Interviewer: The target is a GST N-terminal domain-containing protein from Alphaproteobacteria.

Target sequence: MPDMSTAPVLYSFRRCPYAMRARLALVASQTECVVREIRLAAKPEAMLAASPKGTVPVLVLPDNIVLDESLDIMRWAESVRSSVYE

Starting binder: DPNLVDEVFRAFIKPLANVDPKNPEELLKPEIKIIKRVVAEAPKFSKKDRKKLLKIFKKFFKTFKDGFEDDEDDKELQKLFKEMMKLIKKFEQ

Structure prediction before any mutation:
Amino acid sequence: MPDMSTAPVLYSFRRCPYAMRARLALVASQTECVVREIRLAAKPEAMLAASPKGTVPVLVLPDNIVLDESLDIMRWAESVRSSVYE
Amino acid sequence: DPNLVDEVFRAFIKPLANVDPKNPEELLKPEIKIIKRVVAEAPKFSKKDRKKLLKIFKKFFKTFKDGFEDDEDDKELQKLFKEMMKLIKKFEQ
């Protein structure tokens, strides 16, 4: 079984439309990631350390690159898919 | 055409960037349109590819349903969920 410690981590709130858009893009690109469902009243310290903005979605890549805008996550997901087929 | 499944996945991503995500109908309608086209073209896909696509369609439906579960009195949204479920069931056959 692959080691998921090298997988991207997505901080998400189920009902947040921007986080949902990011989840959909990651599903469509077949990107394996660990989804961390958060509580808005108790945001994880790891999320806040990665993104001081403190809003979902936050995608943390294995090399600690952080994408904390849903459109940036979607562009990343699309670019990962494109580079596989170039 | 070297990879029809990838063309479908790429088609799912593009509309998501171009709509207001706060409006669930604007998120759902383009995706339903894509699924409808894939269902109509189901014979083009191998059994392996249909299984892969079905898995993604179910994940899409669950993601949408979970995100808007509390909007049960939105008639248009519930109609779209019912349409998406029908398409998924048809594709699974």

Designer: All the structures and binding changes here are computed predictions, unconfirmed by measurement.

Interviewer: In the first trial, is the binder with D6L/I56L predicted to hold the target more tightly or more loosely?

Designer: Neither; it binds about as well. In the binder's first helix, L6 gives up the salt bridge to target R81 but lies against that residue and Y85. In the third helix, L56 keeps target V27 and reaches A28. The salt bridge looks dispensable, and the starting design remains the running best.

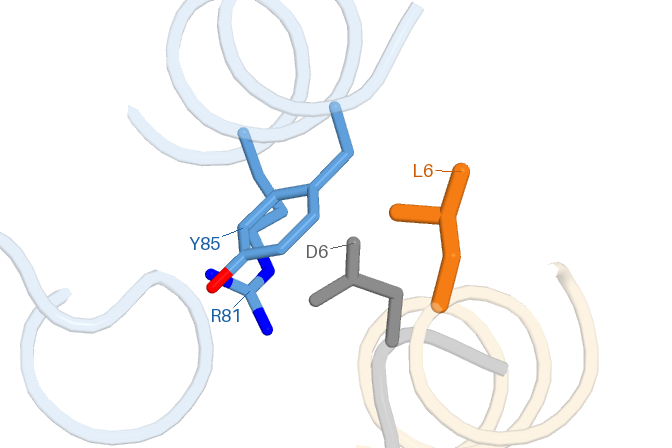
D6L beside target R81 and Y85, with the old side chain gray, the new one orange and target residues blue. Dashes in these pictures mark polar contacts in a single prediction; only those that persist from model to model count as bonds in the text.

Interviewer: Rank L16F/K52Q against the running best.

Designer: The running best is predicted to bind more strongly. Like the leucine, F16 in the first helix rests on target R21 and L24, with a backbone hydrogen bond to R21. Binder position 52 stays peripheral. The ring may fit less comfortably, but the contacts don't explain the loss.

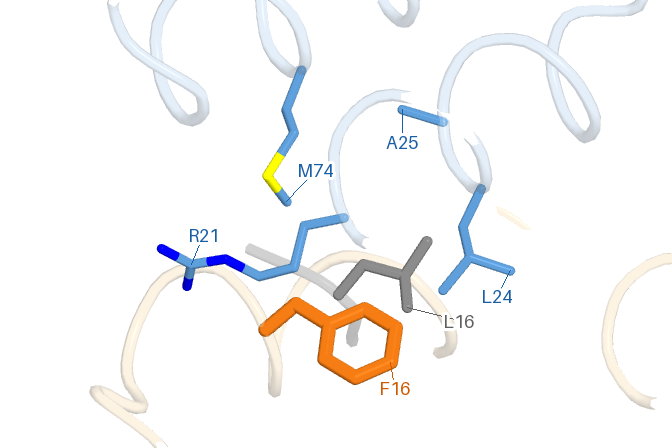
L16F with target R21, L24, A25 and M74.

Interviewer: Is the K22L/D66H version a better binder?

Designer: No, it is predicted to be far poorer, with no reliable placement on the target. Binder K22, in a loop, lay against target Y18, while D66 in the third helix met target R14 and hydrogen-bonded to it through the backbone. Losing a negative charge near that arginine could hurt, though either replacement may be responsible.

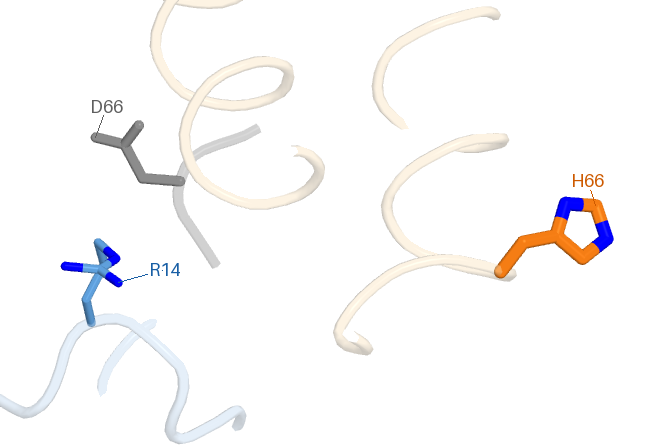
D66H near target R14, overlaid on the earlier design's pose.

Interviewer: Does K22Q/I56L favour binding or disfavour it?

Designer: Neither, the prediction suggests. Q22 stays against target Y18 and adds a hydrogen bond to it, and L56 stays on target V27, while binder F60 slips off V27 and A28. Position 22 apparently doesn't need its positive charge.

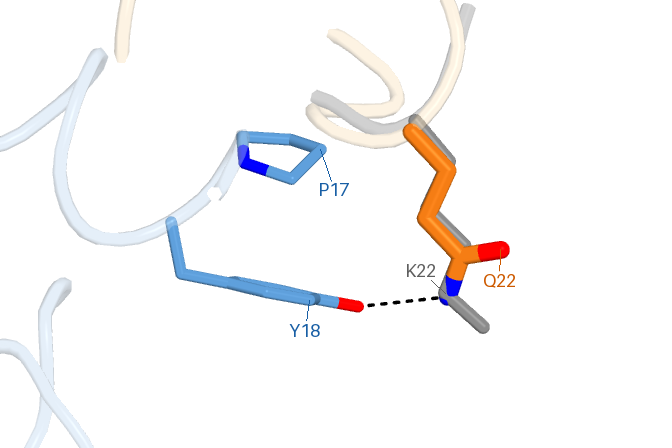
K22Q with target P17 and Y18.

Interviewer: Briefly: F9H/F12M and binding?

Designer: No predicted effect. In the first helix, H9 retains target Q30 and R81 but loses A28, which binder position 12 only grazes before and after. A smaller, more polar ring seems adequate beside those polar target residues.

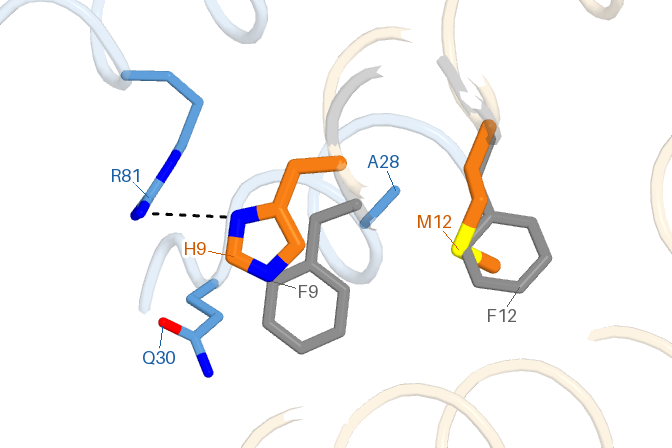
F9H/F12M with target A28, Q30 and R81.

Interviewer: Does A17G/F68Q bind more tightly or more loosely than the running best?

Designer: Much more loosely, by prediction, and its position becomes uncertain. Binder A17 only brushed target R21, L71 and M74, whereas F68 rested on target M20. Glycine may weaken the first helix, and glutamine is a poorer partner for methionine than an aromatic ring is; these effects can't be separated.

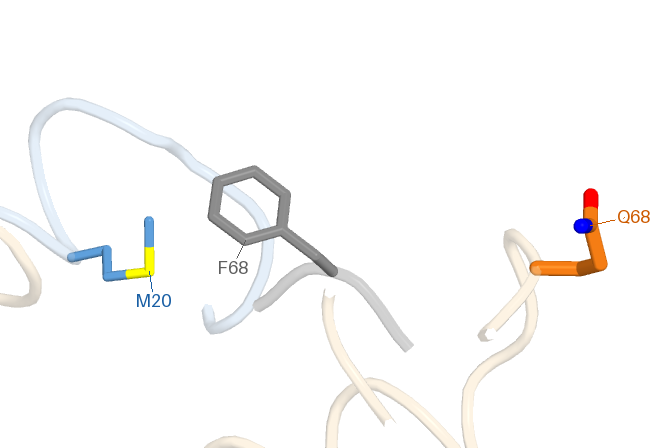
F68Q near target M20, superimposed on the earlier pose.

Interviewer: Which binds more strongly, F60M/F68Y or the running best?

Designer: They look equivalent in the prediction. Y68 preserves the ring against target M20. In the third helix, F60 covered target L24, V27 and A28, while M60 only skims L24 and V27. That aromatic coverage therefore seems unnecessary.

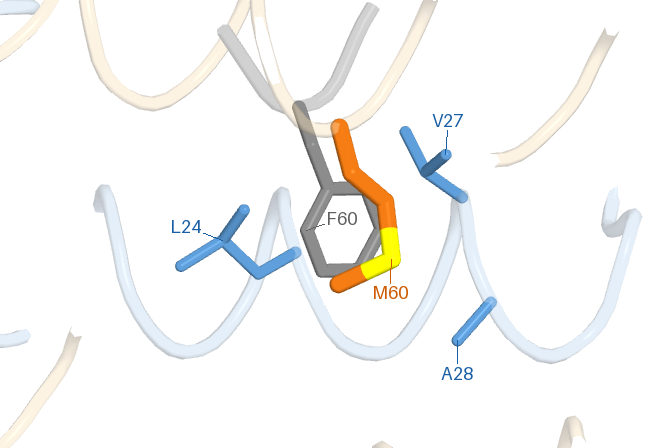
F60M with target L24, V27 and A28.

Interviewer: Would L16R/V19W make a better binder?

Designer: No, a far poorer one is predicted, without a dependable bound arrangement. Binder L16 sat on target R21 and L24, so arginine would bring positive charge beside another arginine and a hydrophobic side chain. Tryptophan might also crowd the loop, where binder V19 hardly reached target R21.

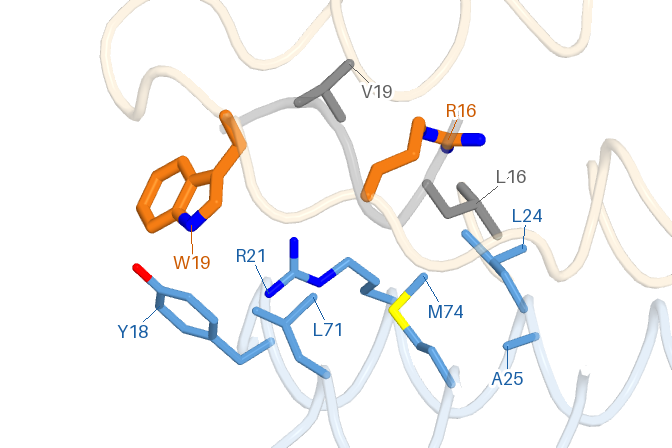
L16R/V19W laid onto the earlier pose, with target Y18, R21, L24, A25, L71 and M74.

Interviewer: Is binding favoured or disfavoured by D6V/F64L?

Designer: Neither, as modelled. V6 loses the salt bridge to target R81 but keeps Y85, which binder V5 now also touches. In the third helix, L64 meets target L24 as the phenylalanine did, so a smaller hydrophobic group seems sufficient.

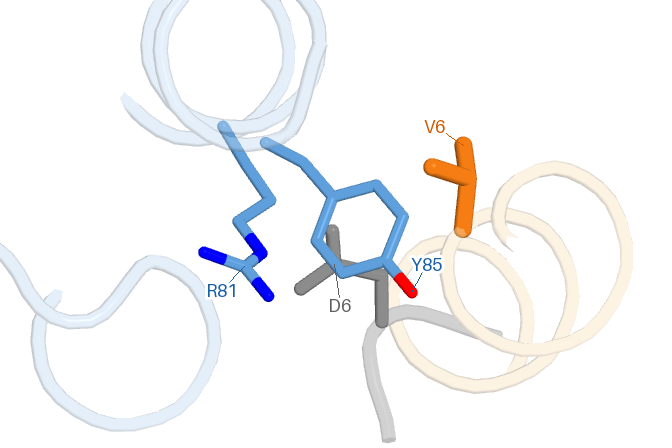
D6V with target R81 and Y85.

Interviewer: What does R10L/I56V do to binding?

Designer: It improves predicted binding and becomes the running best. In the first helix, R10 hydrogen-bonded to target S82; L10 instead lies along target R81. V56 maintains contact with target V27. Removing a positive charge near R81 plausibly helps, although neither replacement is tested alone.

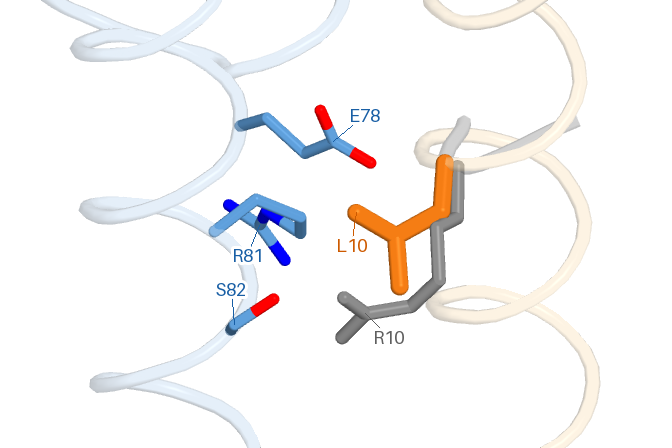
R10L with target E78, R81 and S82.

Interviewer: With L16E/K22D on that new running best, is binding tighter or looser?

Designer: Far looser in the prediction, with no trustworthy docking position. In the running best, binder L16 touches target L24 and M74, and K22 touches target P17. Carboxylates would be costly to shield from water against such nonpolar surfaces, which may explain the result.

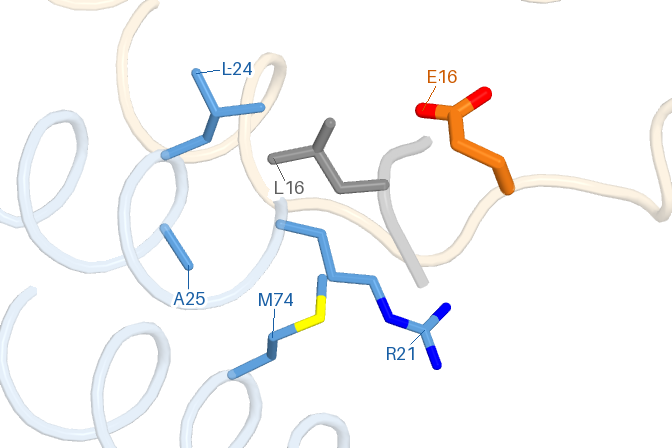
L16E placed on the earlier pose, with target R21, L24, A25 and M74.

Interviewer: How does D6N/A17M rank against the running best?

Designer: The variant is predicted to be stronger, and both replacements carry forward. N6 exchanges the salt bridge with target R81 for a hydrogen bond and remains against R81 and Y85. Where alanine scarcely reached, M17 settles onto target L71, M74 and E78. Filling that partly hydrophobic patch is the likelier explanation, though N6 may contribute.

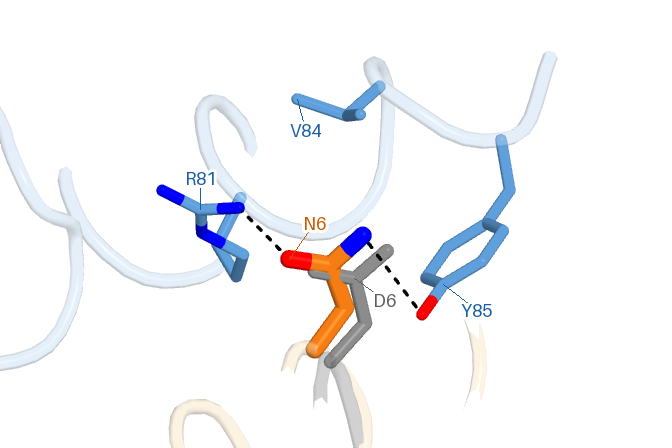
D6N with target R81, V84 and Y85.

Interviewer: Is M17D/F60Y an improvement on that?

Designer: No, it is expected to bind far more poorly. D17 keeps target M74 but loses L71 and E78, and its negative charge could repel that glutamate. Y60 preserves the phenylalanine's contacts and adds a hydrogen bond to the backbone of target L24. That makes position 17 the stronger suspect.

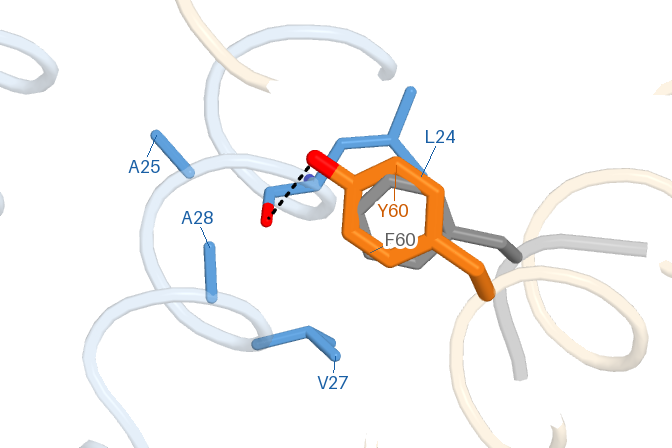
F60Y with target L24, A25, V27 and A28.

Interviewer: Does N3Q/K33A help binding or hinder it?

Designer: Neither, computationally. Near the binder's N-terminus, N3 lay against target Y85 with a backbone hydrogen bond, whereas Q3 is only just in reach. Position 33, in the second helix, has no persistent target contact either way. The grip at position 3 appears expendable.

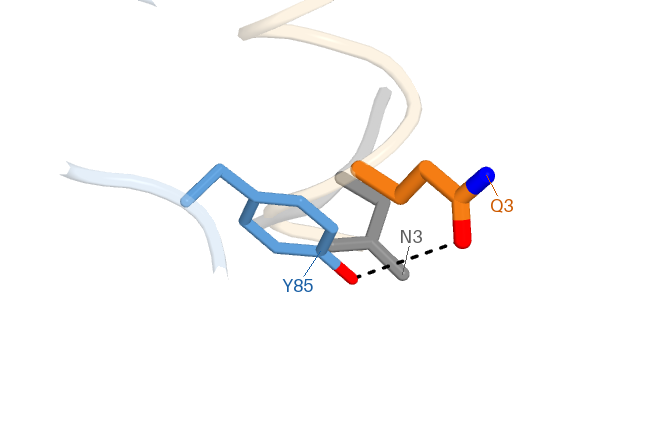
N3Q beside target Y85.

Interviewer: And the effect of N3F/T63D?

Designer: It impairs predicted binding. F3 loses hold of target Y85. In the third helix, D63 stays on target L24, like the threonine, and gains a salt bridge to R23. Charge beside that leucine may cost more than the bridge returns, but the phenylalanine could also be responsible.

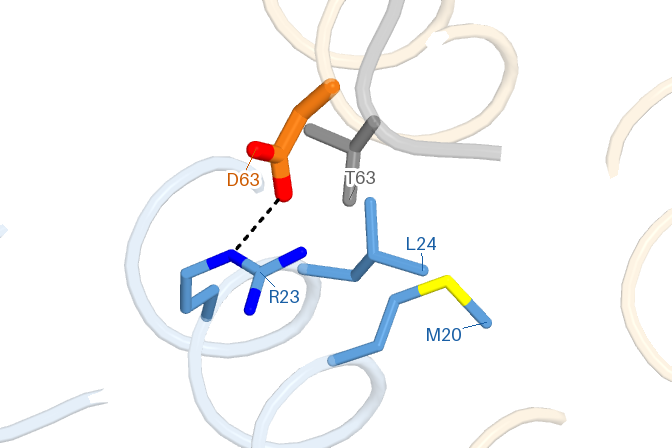
T63D with target M20, R23 and L24.

Interviewer: Does K14R/E31L tighten or loosen binding?

Designer: Neither; predicted binding is about the same. Arginine at binder position 14, in the first helix, keeps lysine's salt bridge to target E78, so either positive group seems to serve. From the second helix, L31 newly reaches target L24, but binder L16 loses target M74, among other shifts, perhaps offsetting that gain.

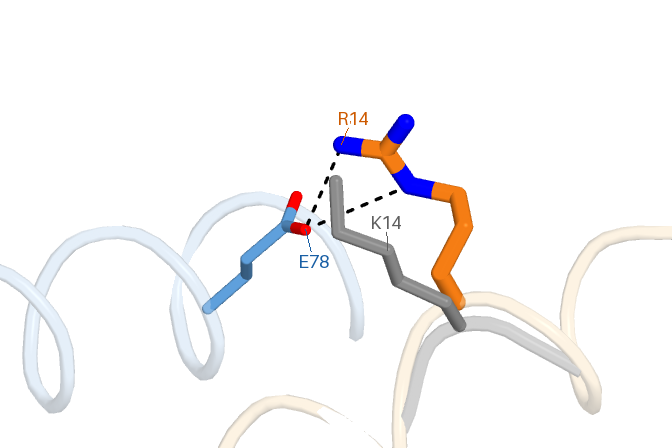
K14R beside target E78.

Interviewer: Rank F9Y/L10G against the running best.

Designer: They are predicted to be equivalent. Y9 keeps target Q30 and R81 and adds A28, while G10 largely gives up leucine's contact with target E78 and R81. Either the changes compensate, or leucine's bulk matters little here.

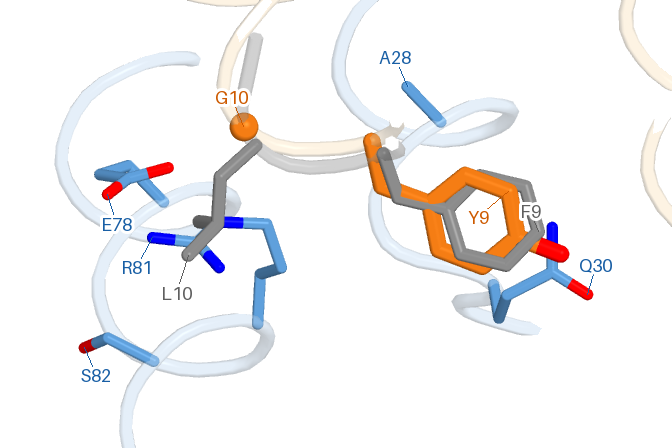
F9Y/L10G with target A28, Q30, E78, R81 and S82.

Interviewer: Is the N3Q/L10K version a better binder?

Designer: No, it is modelled as poorer. Q3 leaves target Y85, and K10 abandons target E78 and R81 for a salt bridge with E86. Since N3Q was tolerated earlier, lysine is the likelier cause. Positive charge near target R81 may be unwelcome, consistent with leucine and glycine both appearing acceptable.

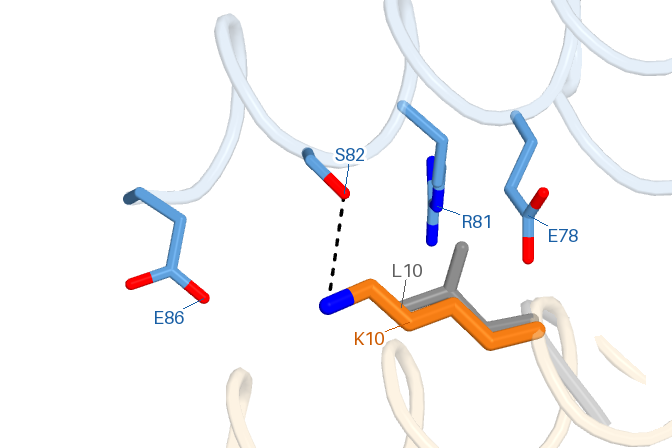
L10K with target E78, R81, S82 and E86.

Interviewer: Does L27M/F60Q favour binding or disfavour it?

Designer: It favours predicted binding and becomes the running best. From the binder's second helix, M27 reaches target R21, whereas leucine had no lasting contact. Q60 keeps target L24 and V27 but releases A28, which binder F12 picks up. Binder L16 loses target M74 and its backbone hydrogen bond to R21. Methionine's reach may help, but these mixed changes don't settle the cause.

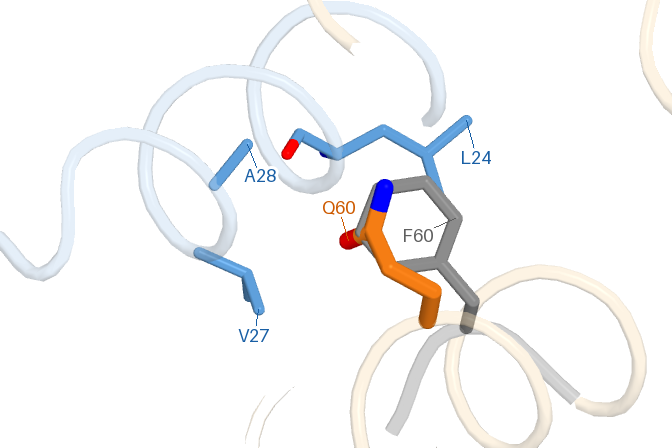
F60Q with target L24, V27 and A28.

Interviewer: Which design is best overall?

Designer: This last one, carrying D6N/R10L/A17M/L27M/I56V/F60Q. It is predicted to bind far better than the starting design, with a confidently modelled interface.

Final binder: DPNLVNEVFLAFIKPLMNVDPKNPEEMLKPEIKIIKRVVAEAPKFSKKDRKKLLKVFKKQFKTFKDGFEDDEDDKELQKLFKEMMKLIKKFEQ

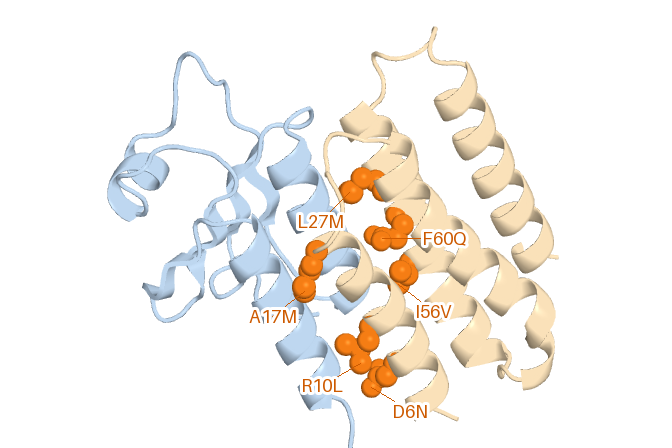
The final complex, with the target pale blue, the binder pale orange and side chains that differ from the start as orange spheres.

Interviewer: What does this target want from a binder?

Designer: The predictions favour nonpolar coverage of its helices, with the caveat that every replacement came paired with another. Binder L16 and a hydrophobic residue at 64 cover target L24, and I13 lies across target A25, A28, S29 and E78. Methionine at binder position 17 suits target L71, M74, R75 and E78, and phenylalanine or tyrosine at 68 suits target M20. Binder P21 rests on target P17, Y18 and R21, with M27 also reaching R21.

Around these, the predictions favour a positive residue at binder position 14 for target E78, an uncharged one at 10 near target R81, and keeping T63 and D66 beside target R23 and R14, respectively. Binder positions 6, 9, 56 and 60 accept several side chains, and 60 needs no ring.

They argue against charge or an aromatic ring at binder position 16, glycine or aspartate at 17, and positive charge at 10. Leucine or aspartate at 22 and glutamine at 68 also warrant caution. Above all, they discourage putting charge against a nonpolar patch, even where it offers a new salt bridge.